Researcher: The target is small ribosomal subunit protein uS9 from Bacteria, possibly a single domain of it.
Target sequence: MSRIYATGKRKTAVAKVWLTKGSGKITVNGMSLDEWLGGHEALKLRVRLPLALTKMSESVDVVATTLGGGYSAQADALKHGISKALCAMDDNLRSVLKPHGLLTRDARVVERKKYGKHKARRSPQFSKR
Starting binder: QEYKPITEEQREEEYKGMPELARQALLYFGMVDAYMRDPENFDVDAYLDRISKDPRYYKVLKEVGGESPEDVERLLKEMAIFMNRFKAIMEAQ

Structure prediction before any mutation:
């Protein structure tokens, strides 16, 4: 069975991700998720989040390699890569993943510095209505 | 779906502004790319021996692992462990 490939990024971290049909195994840098992240349960949950939201946790296996940054940035890069791979596998999953910011490298939108902020300034609406 | 490795130029563009990550990606992701091109015939020790003798790669090995020959040898051992684990997982699928 062919593998679905995608990359994910966060700050100074990158993940290469391969998804296949499977039983829910997640392997990173040759280690299970527990071996890779140890007692960092919050980071393990971040990695599992895209699979949980799409209800694919028991349906795919994940093989990944990660580089750069620390474990937190790598976990976020992996989360991003899994989300992109899920969309490549089944584009209908995009509607589940996009609202949670899982398809962007940075869950926070980076504000443009030289062009000011987004259009937060509104016309005054306190006129007597 | 067949894996297609990116070129060095594409890697540099992808990691623009992150030179340490680009160097690590050249070493580790470059090795993964070489494996994925021909998994059945990839020899980790032969690959690592070859890049350790390539002046371009050797410069990067020193930048990532350290200036001494002992530091480079330690890095090469870490890369071998990484790649052997990756191969084992991929072959088990």
């Amino acid at each position: 069975m062919s593998r679905i490939y995608a990359t994910g990024k966060r700050k100074t971290a990158v993940a290469k991700v391969w998804l296949t049909k499977g039983s829910g195994k997640i392997t990173v840098n040759g280690m299970s998720l527990d071996e890779w992240l140890g007692g960092h349960e919050a980071l393990k949950l971040r990695v599992r989040l895209p699979l949980a939201l799409t209800k694919m946790s028991e349906s795919v296996d994940v093989v990944a390699t990660t580089l750069g940054g620390g474990y937190s940035a790598q976990a976020d890069a992996l989360k991003h890569g899994i989300s992109k791979a899920l969309c490549a596998m089944d584009d209908n999953l995009r509607s589940v993943l996009k609202p949670h910011g899982l398809l962007t490298r940075d869950a926070r939108v980076v504000e443009r510095k030289k062009y000011g902020k987004h259009k937060a300034r509104r016309s005054p609406q306190f006129s007597k209505r | 779906q067949e894996y297609k490795p990116i070129t060095e130029e594409q890697r540099e563009e992808e990691y623009k502004g992150m030179p340490e990550l680009a160097r690590q990606a050249l070493l580790y992701f470059g090795m993964v790319d070489a494996y994925m091109r021909d998994p059945e015939n990839f020899d980790v020790d032969a690959y690592l021996d070859r890049i350790s003798k390539d002046p371009r790669y050797y410069k990067v090995l020193k930048e990532v692992g350290g200036e001494s020959p002992e530091d480079v040898e330690r890095l090469l051992k870490e890369m071998a462990i990484f790649m052997n684990r990756f191969k084992a997982i991929m072959e088990a699928q």

Modeller: Whether a candidate binds is judged here only by a computed estimate of its interface, and the structures are modelled as well, so nothing below has been measured.

Researcher: Start with Tyr3Glu, in the loop at the front of the binder. It replaces an aromatic ring carrying a hydroxyl with a short, negatively charged side chain. What happens?

Modeller: The modelled interaction gets weaker, so the starting design remains the working design. The contacts can't say why. The model finds no reliable placement on the target for the binder with either residue, so neither Tyr3 nor Glu3 can be tied to a partner.

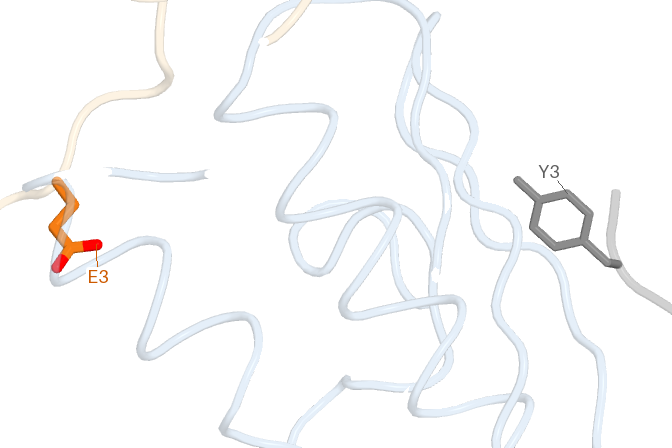
Close-up of Tyr3Glu, with the old side chain in gray, the new one in orange and blue reserved for target residues, none of which is close enough to be drawn. Throughout, dashed lines are the polar contacts of just the one model drawn; the text goes by what most predictions agree on, which may be fewer bonds.

Researcher: Now Leu61Met, on helix 4. Both side chains are greasy and similar in size, but methionine is more flexible. Does the mutation matter?

Modeller: It makes the modelled interaction far stronger, and Leu61Met joins the working design. Yet Met61 has no lasting contact with the target, and the starting design had no trustworthy placement to compare with. Any benefit is therefore probably indirect, and the contacts don't reveal its route.

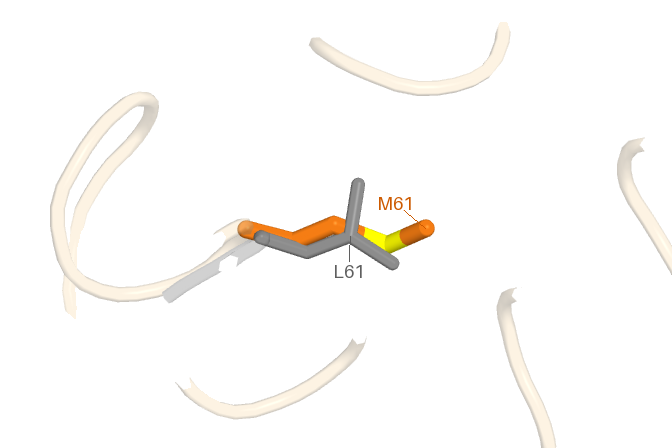
Close-up of Leu61Met; no target residue is close enough to be drawn.

Researcher: Arg85Phe comes next, on helix 5. A long, positively charged side chain gives way to a flat, greasy ring.

Modeller: The modelled interaction gets far weaker, and the working design keeps Arg85. In that design, Arg85 lies against the target's Gly30. With Phe85 the model no longer settles on a dependable placement, so there is no new contact to read. One inference is that this spot suits a long, charged chain better than a rigid, greasy ring.

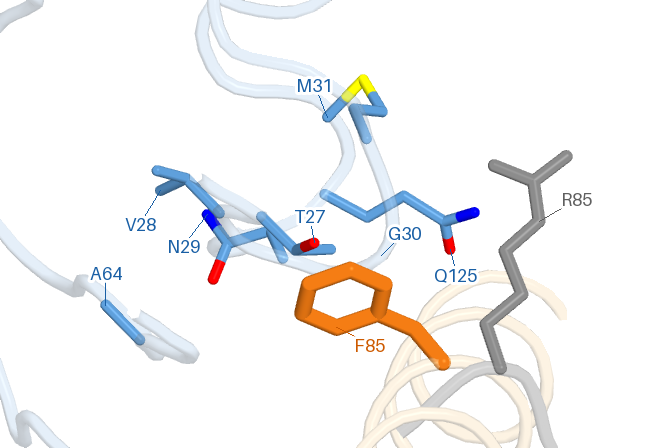
Close-up of Arg85Phe, the variant laid onto the earlier design's pose, with target residues including Thr27, Asn29, Gly30 and Met31.

Researcher: What about Ile6Gln, back in the front loop? It exchanges a purely greasy side chain for a polar one.

Modeller: Here the modelled interaction gets stronger, and Ile6Gln is carried forward beside Leu61Met. Ile6 had no lasting contact with the target, whereas Gln6 hydrogen-bonds to the target's Lys16. A polar side chain can plausibly use a lysine that isoleucine cannot. The whole pose also shifts, so that bond may not account for all of the gain.

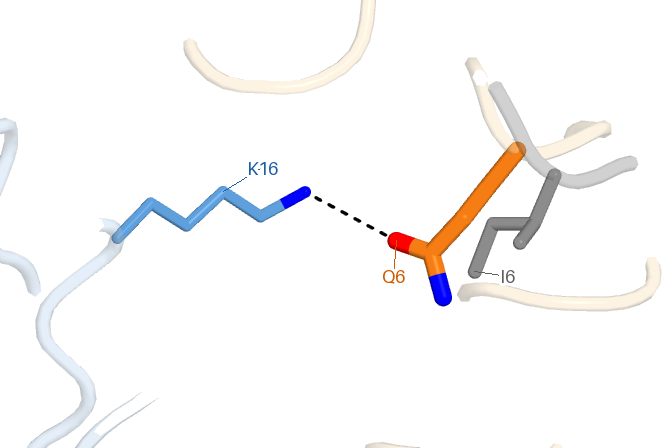
Close-up of Ile6Gln, with the target's Lys16.

Researcher: Return to position 85 with Arg85Thr, which is polar but short and uncharged.

Modeller: Weaker again in the model, though not by as much as with phenylalanine. Arg85 stays. Thr85 still rests against Gly30, so that contact alone doesn't set the result. Elsewhere, the backbone of the binder's Met90 loses its hydrogen bond to the target's Arg3. Threonine's lack of length or of charge may be what hurts, but this candidate can't separate the two.

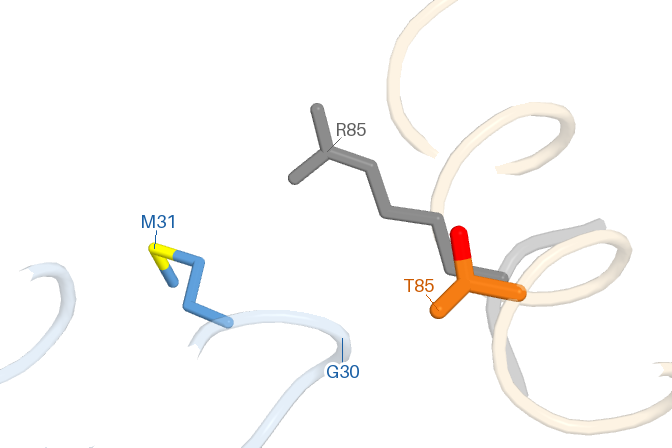
Close-up of Arg85Thr, with the target's Gly30 and Met31.

Researcher: Next door on helix 5 is Phe86Ser, a large aromatic ring cut down to a small polar side chain.

Modeller: The modelled interaction becomes far weaker, and Phe86 is retained. Its ring lies against Trp18, Val63 and Thr65 of the target. With Ser86 the model gives no dependable placement. Serine is probably too small and too polar to replace a ring on this largely greasy surface.

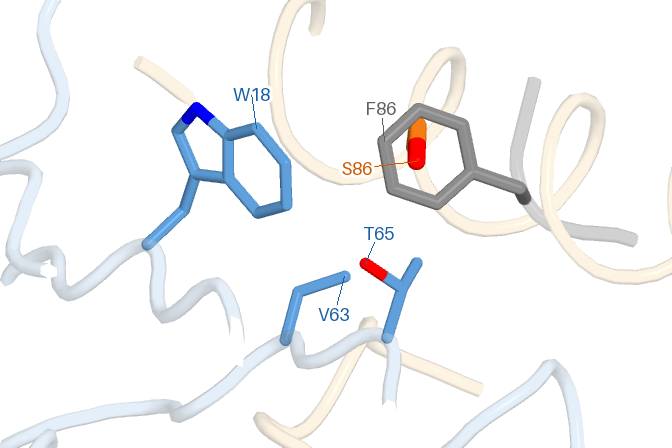
Close-up of Phe86Ser, the variant laid onto the earlier design's pose, with the target's Trp18, Val63 and Thr65.

Researcher: Position 6 now holds glutamine. How does Gln6Pro fare, with a compact side chain that closes back onto the backbone?

Modeller: Far weaker, according to the model, so Gln6 stays. Pro6 loses the hydrogen bond to Lys16, as expected from a side chain with no polar group. There are knock-on changes too: the binder's Tyr3 no longer touches Lys16, and the backbone of Ile89 gives up its hydrogen bond to the target's Arg3. New contacts from Phe29 to Thr65 and from Ile89 to Gly30 don't make up for this.

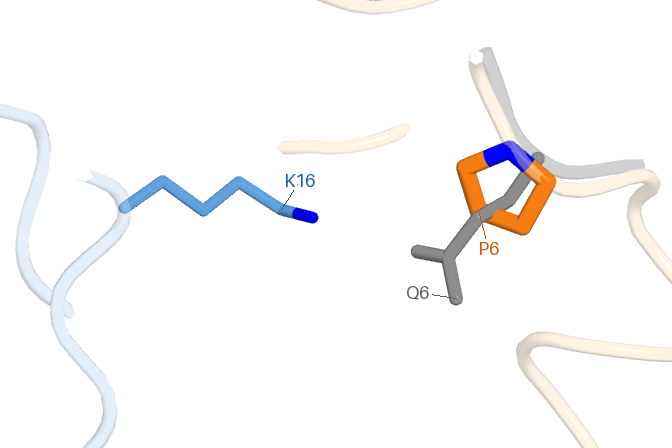
Close-up of Gln6Pro, with the target's Lys16.

Researcher: Consider Phe29Tyr on helix 2. The ring stays and gains a hydroxyl. Is that a harmless addition?

Modeller: Not in the model, where the interaction gets far weaker, and the working design keeps Phe29. The phenylalanine lies against Val14, Lys16 and Leu67 of the target. Tyr29 keeps Lys16 and Leu67, adds Thr65 and even forms a hydrogen bond to Lys16, but it loses Val14. The pose shifts, and the binder's Gln1 moves against Tyr5. Perhaps the added polar group sits poorly beside the greasy Val14; in any case, the extra hydrogen bond doesn't rescue the candidate.

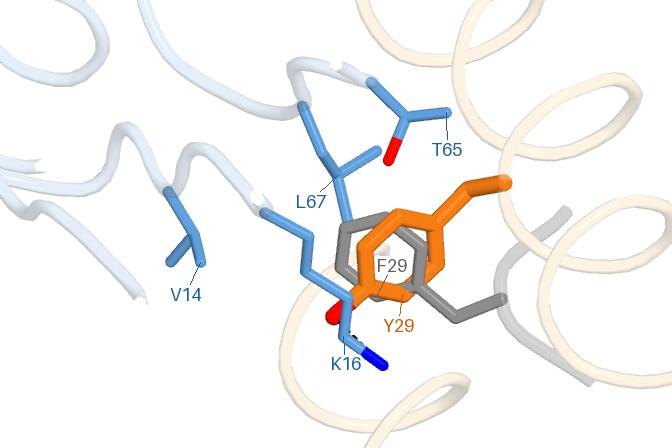
Close-up of Phe29Tyr, with the target's Val14, Lys16, Thr65 and Leu67.

Researcher: Also on helix 2, Val32Ile keeps the side chain greasy and branched but makes it slightly larger.

Modeller: The modelled interaction gets stronger, and Val32Ile joins Leu61Met and Ile6Gln in the working design. Val32 has only a marginal contact with the target's Trp18, while Ile32 rests against Thr65. The added bulk may give the helix a firmer hold. The pose moves as well, and the backbone hydrogen bond from Met90 to Arg3 disappears, so losing that bond is evidently not decisive by itself.

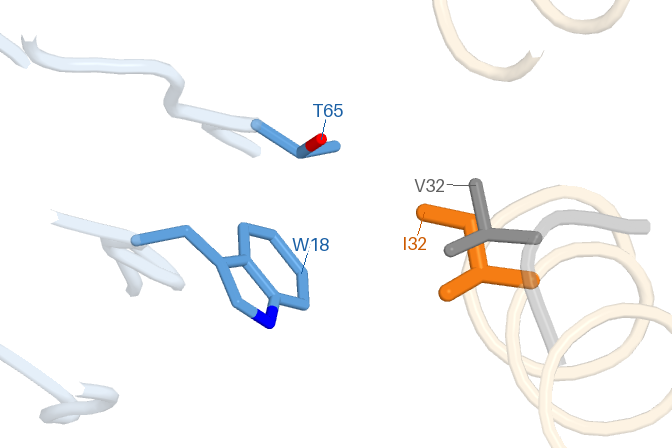
Close-up of Val32Ile, with the target's Trp18 and Thr65.

Researcher: On helix 5, Ile89Thr keeps a branched side chain but makes it partly polar. Does the interface notice?

Modeller: Hardly: the modelled interaction is about the same, and the working design is left unchanged. Both residues lie against the target's Thr27 and Val63, and both hydrogen-bond to Arg3 through their backbone, which the mutation leaves in place. The similar size of the side chains may explain the tolerance. Around them, Met90 regains its backbone bond to Arg3, while Tyr3 loses its contact with Lys16.

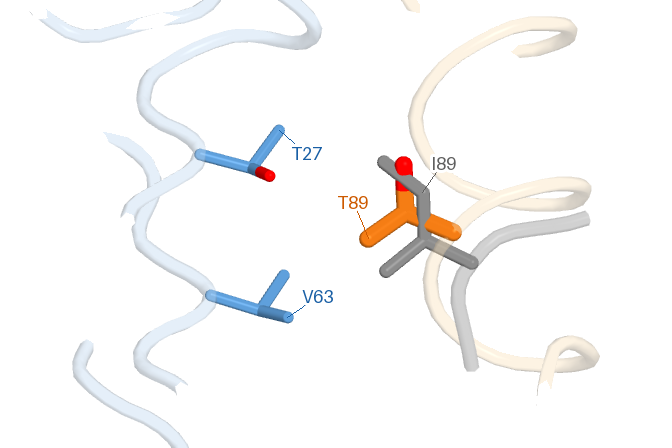
Close-up of Ile89Thr, with the target's Thr27 and Val63.

Researcher: Position 32 has gone from valine to isoleucine. Ile32Trp goes much larger still.

Modeller: That makes the modelled interaction far weaker, so Ile32 remains. Trp32 lies against the target's Trp18 instead of Thr65, and the binder's Met36 loses its own contact with Trp18. The likely problem is bulk, with the new ring taking space that Met36 had used. A regained backbone bond from Met90 to Arg3 doesn't compensate.

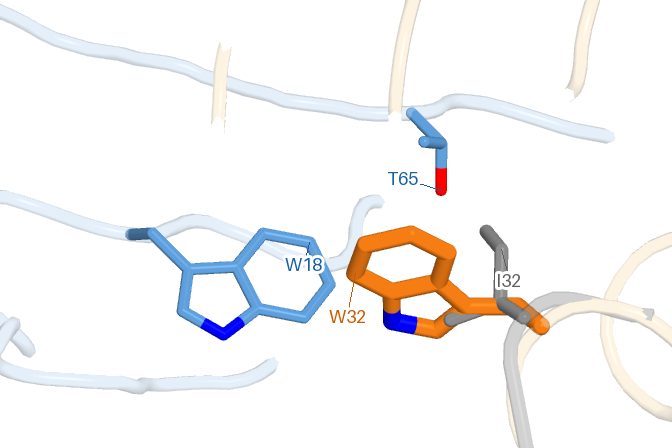
Close-up of Ile32Trp, with the target's Trp18 and Thr65.

Researcher: Leu21Tyr, also on helix 2, swaps a medium-sized greasy side chain for a larger ring with a hydroxyl.

Modeller: The model predicts a far weaker interaction, and Leu21 stays. Leucine rests against the target's Val14 and Leu67, a greasy pairing. With Tyr21 no reliable placement emerges. The ring may be too large or too polar for this spot.

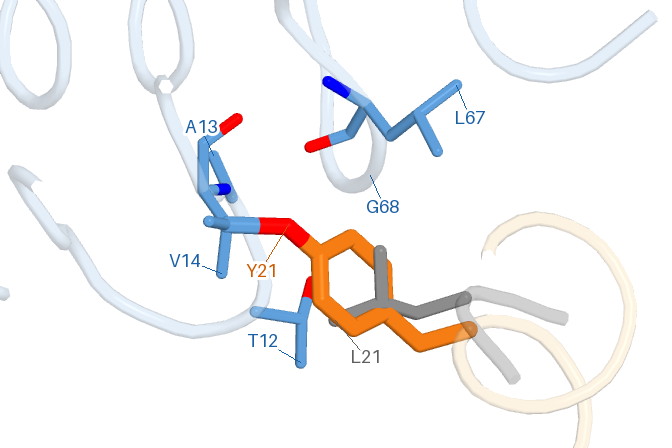
Close-up of Leu21Tyr, with target residues including Thr12, Val14, Leu67 and Gly68.

Researcher: Position 3 can now be tested in a design with a readable interface. Tyr3Trp offers a bigger ring system but no hydroxyl.

Modeller: The modelled interaction gets far weaker, and Tyr3 is kept. Tyr3 touches Tyr5, Lys16 and Trp18 of the target and hydrogen-bonds to Lys16. Trp3 holds on to Tyr5 and Trp18 but loses Lys16 altogether. The missing hydroxyl is a plausible cause. The backbone bond to Arg3 also passes from Ile89 to Met90.

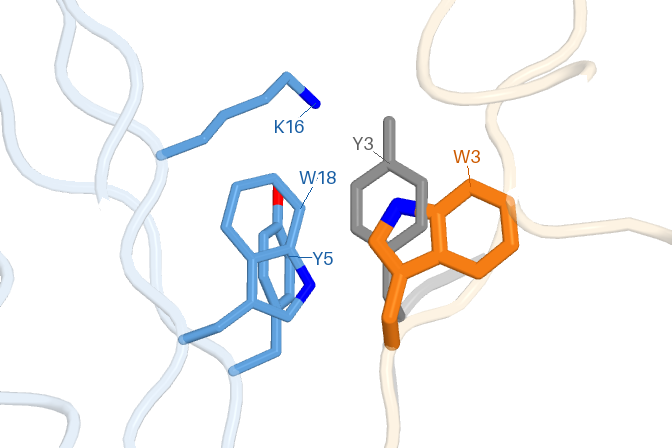
Close-up of Tyr3Trp, with the target's Tyr5, Lys16 and Trp18.

Researcher: Serine at position 86 was both small and polar. Phe86Ala is small without being polar, so what does it show?

Modeller: It too leaves the modelled interaction far weaker, and Phe86 stays. In the current working design the ring lies against the target's Trp18; with Ala86 the model can't place the binder reliably. Since a greasy but small residue also fails to substitute, the size of the ring seems to matter, not just its greasiness.

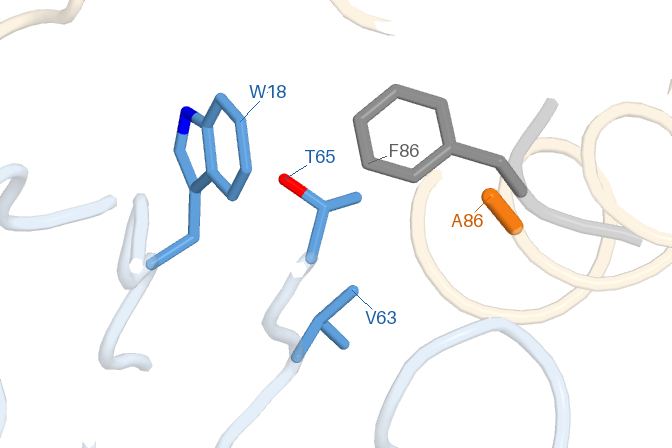
Close-up of Phe86Ala, with the target's Trp18, Val63 and Thr65.

Researcher: Arg85Lys keeps the length and the positive charge, and changes only the group at the tip.

Modeller: No real change: the modelled interaction is about as strong as before, and the working design keeps Arg85. Either side chain lies against Gly30. Set beside phenylalanine and threonine, this suggests that a long, positively charged chain is what suits the position, and that arginine's particular tip is not essential.

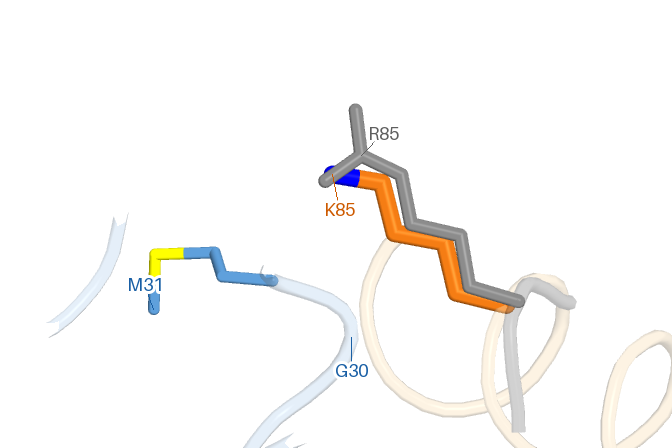
Close-up of Arg85Lys, with the target's Gly30 and Met31.

Researcher: On helix 1, Tyr15Arg replaces an aromatic ring with a long, charged chain.

Modeller: In the model the interaction gets far weaker, so Tyr15 is retained. Its ring rests against the target's Val14, and with Arg15 the binder has no dependable placement. A charged group is probably a poor match for greasy Val14.

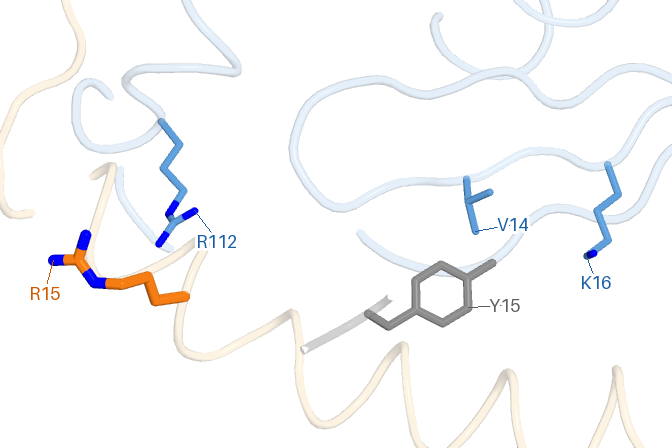
Close-up of Tyr15Arg, the variant laid onto the earlier design's pose, with the target's Val14, Lys16 and Arg112.

Researcher: And Gln1Met, at the very first residue, which trades a polar side chain for a greasy one of similar length?

Modeller: The modelled interaction gets far weaker, and Gln1 stays. Gln1 pairs with the target's Tyr5, backbone to backbone, and its side chain lies against Ala88. With Met1 the placement is no longer reliable. The contacts don't explain this well, because methionine has a backbone that could pair too and a side chain that could plausibly sit against alanine.

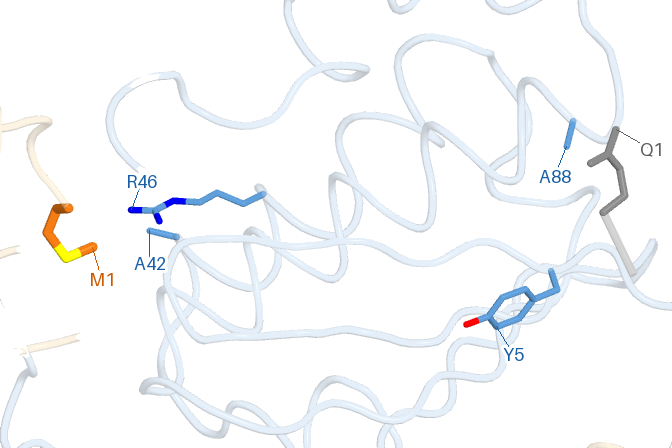
Close-up of Gln1Met, the variant laid onto the earlier design's pose, with target residues including Tyr5 and Ala88.

Researcher: Tyrosine at position 21 was larger than leucine. Leu21Val goes the other way, greasy but shorter.

Modeller: This one is weaker in the model, though the drop is smaller than with tyrosine. Leu21 remains. Where leucine rests firmly against Val14 and Leu67, Val21 makes only marginal contact with them and with Thr12 and Gly68. The shorter side chain probably fills the space less well.

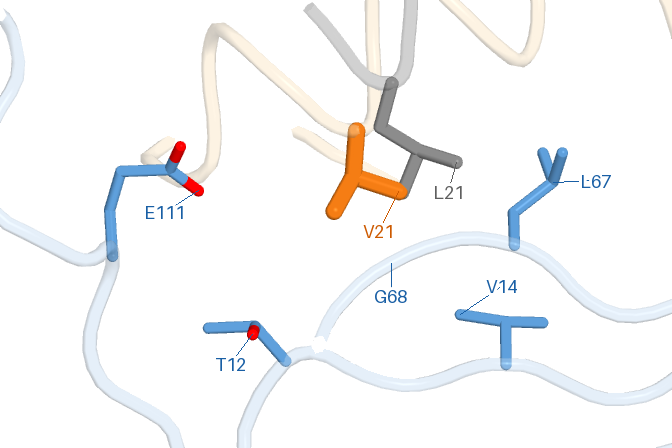
Close-up of Leu21Val, with target residues including Thr12, Val14, Leu67 and Gly68.

Researcher: Which design stands at the end?

Modeller: The best is the starting design with Leu61Met + Ile6Gln + Val32Ile, and its modelled interaction is far stronger than the start's.
Final binder: QEYKPQTEEQREEEYKGMPELARQALLYFGMIDAYMRDPENFDVDAYLDRISKDPRYYKVMKEVGGESPEDVERLLKEMAIFMNRFKAIMEAQ

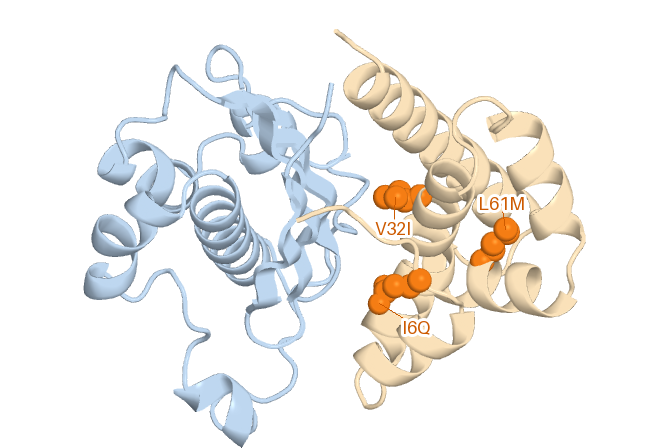
The whole final complex, with the target in pale blue, the binder in pale orange and the side chains that differ from the start shown as orange spheres.

Researcher: So what does this target want from a binder?

Modeller: The predictions favor greasy side chains of the right size against the target's Val14, Trp18, Thr65 and Leu67. On the binder, that means leucine at 21, phenylalanine at 29 and 86, and isoleucine at 32, with tyrosine at 15 beside Val14. Small replacements at 86, a shorter or bulkier one at 21, tryptophan at 32 and an added hydroxyl at 29 are all best avoided.

Lys16 rewards polar partners in the front loop: Gln6 and Tyr3 both hydrogen-bond to it, and the replacements that lose its contact fare worse. A hydrogen bond to Lys16 isn't enough alone, though, as Phe29Tyr shows. Near Gly30, position 85 favors a long, positive side chain, either arginine or lysine. Position 89 accepts isoleucine or threonine.

The final model also has salt bridges from the binder's Glu14 to Lys9 and from Glu20 to Lys117. They look sensible on charge, but no mutation tests them. Keeping Gln1 and Met61 is favored too, for reasons the contacts leave open.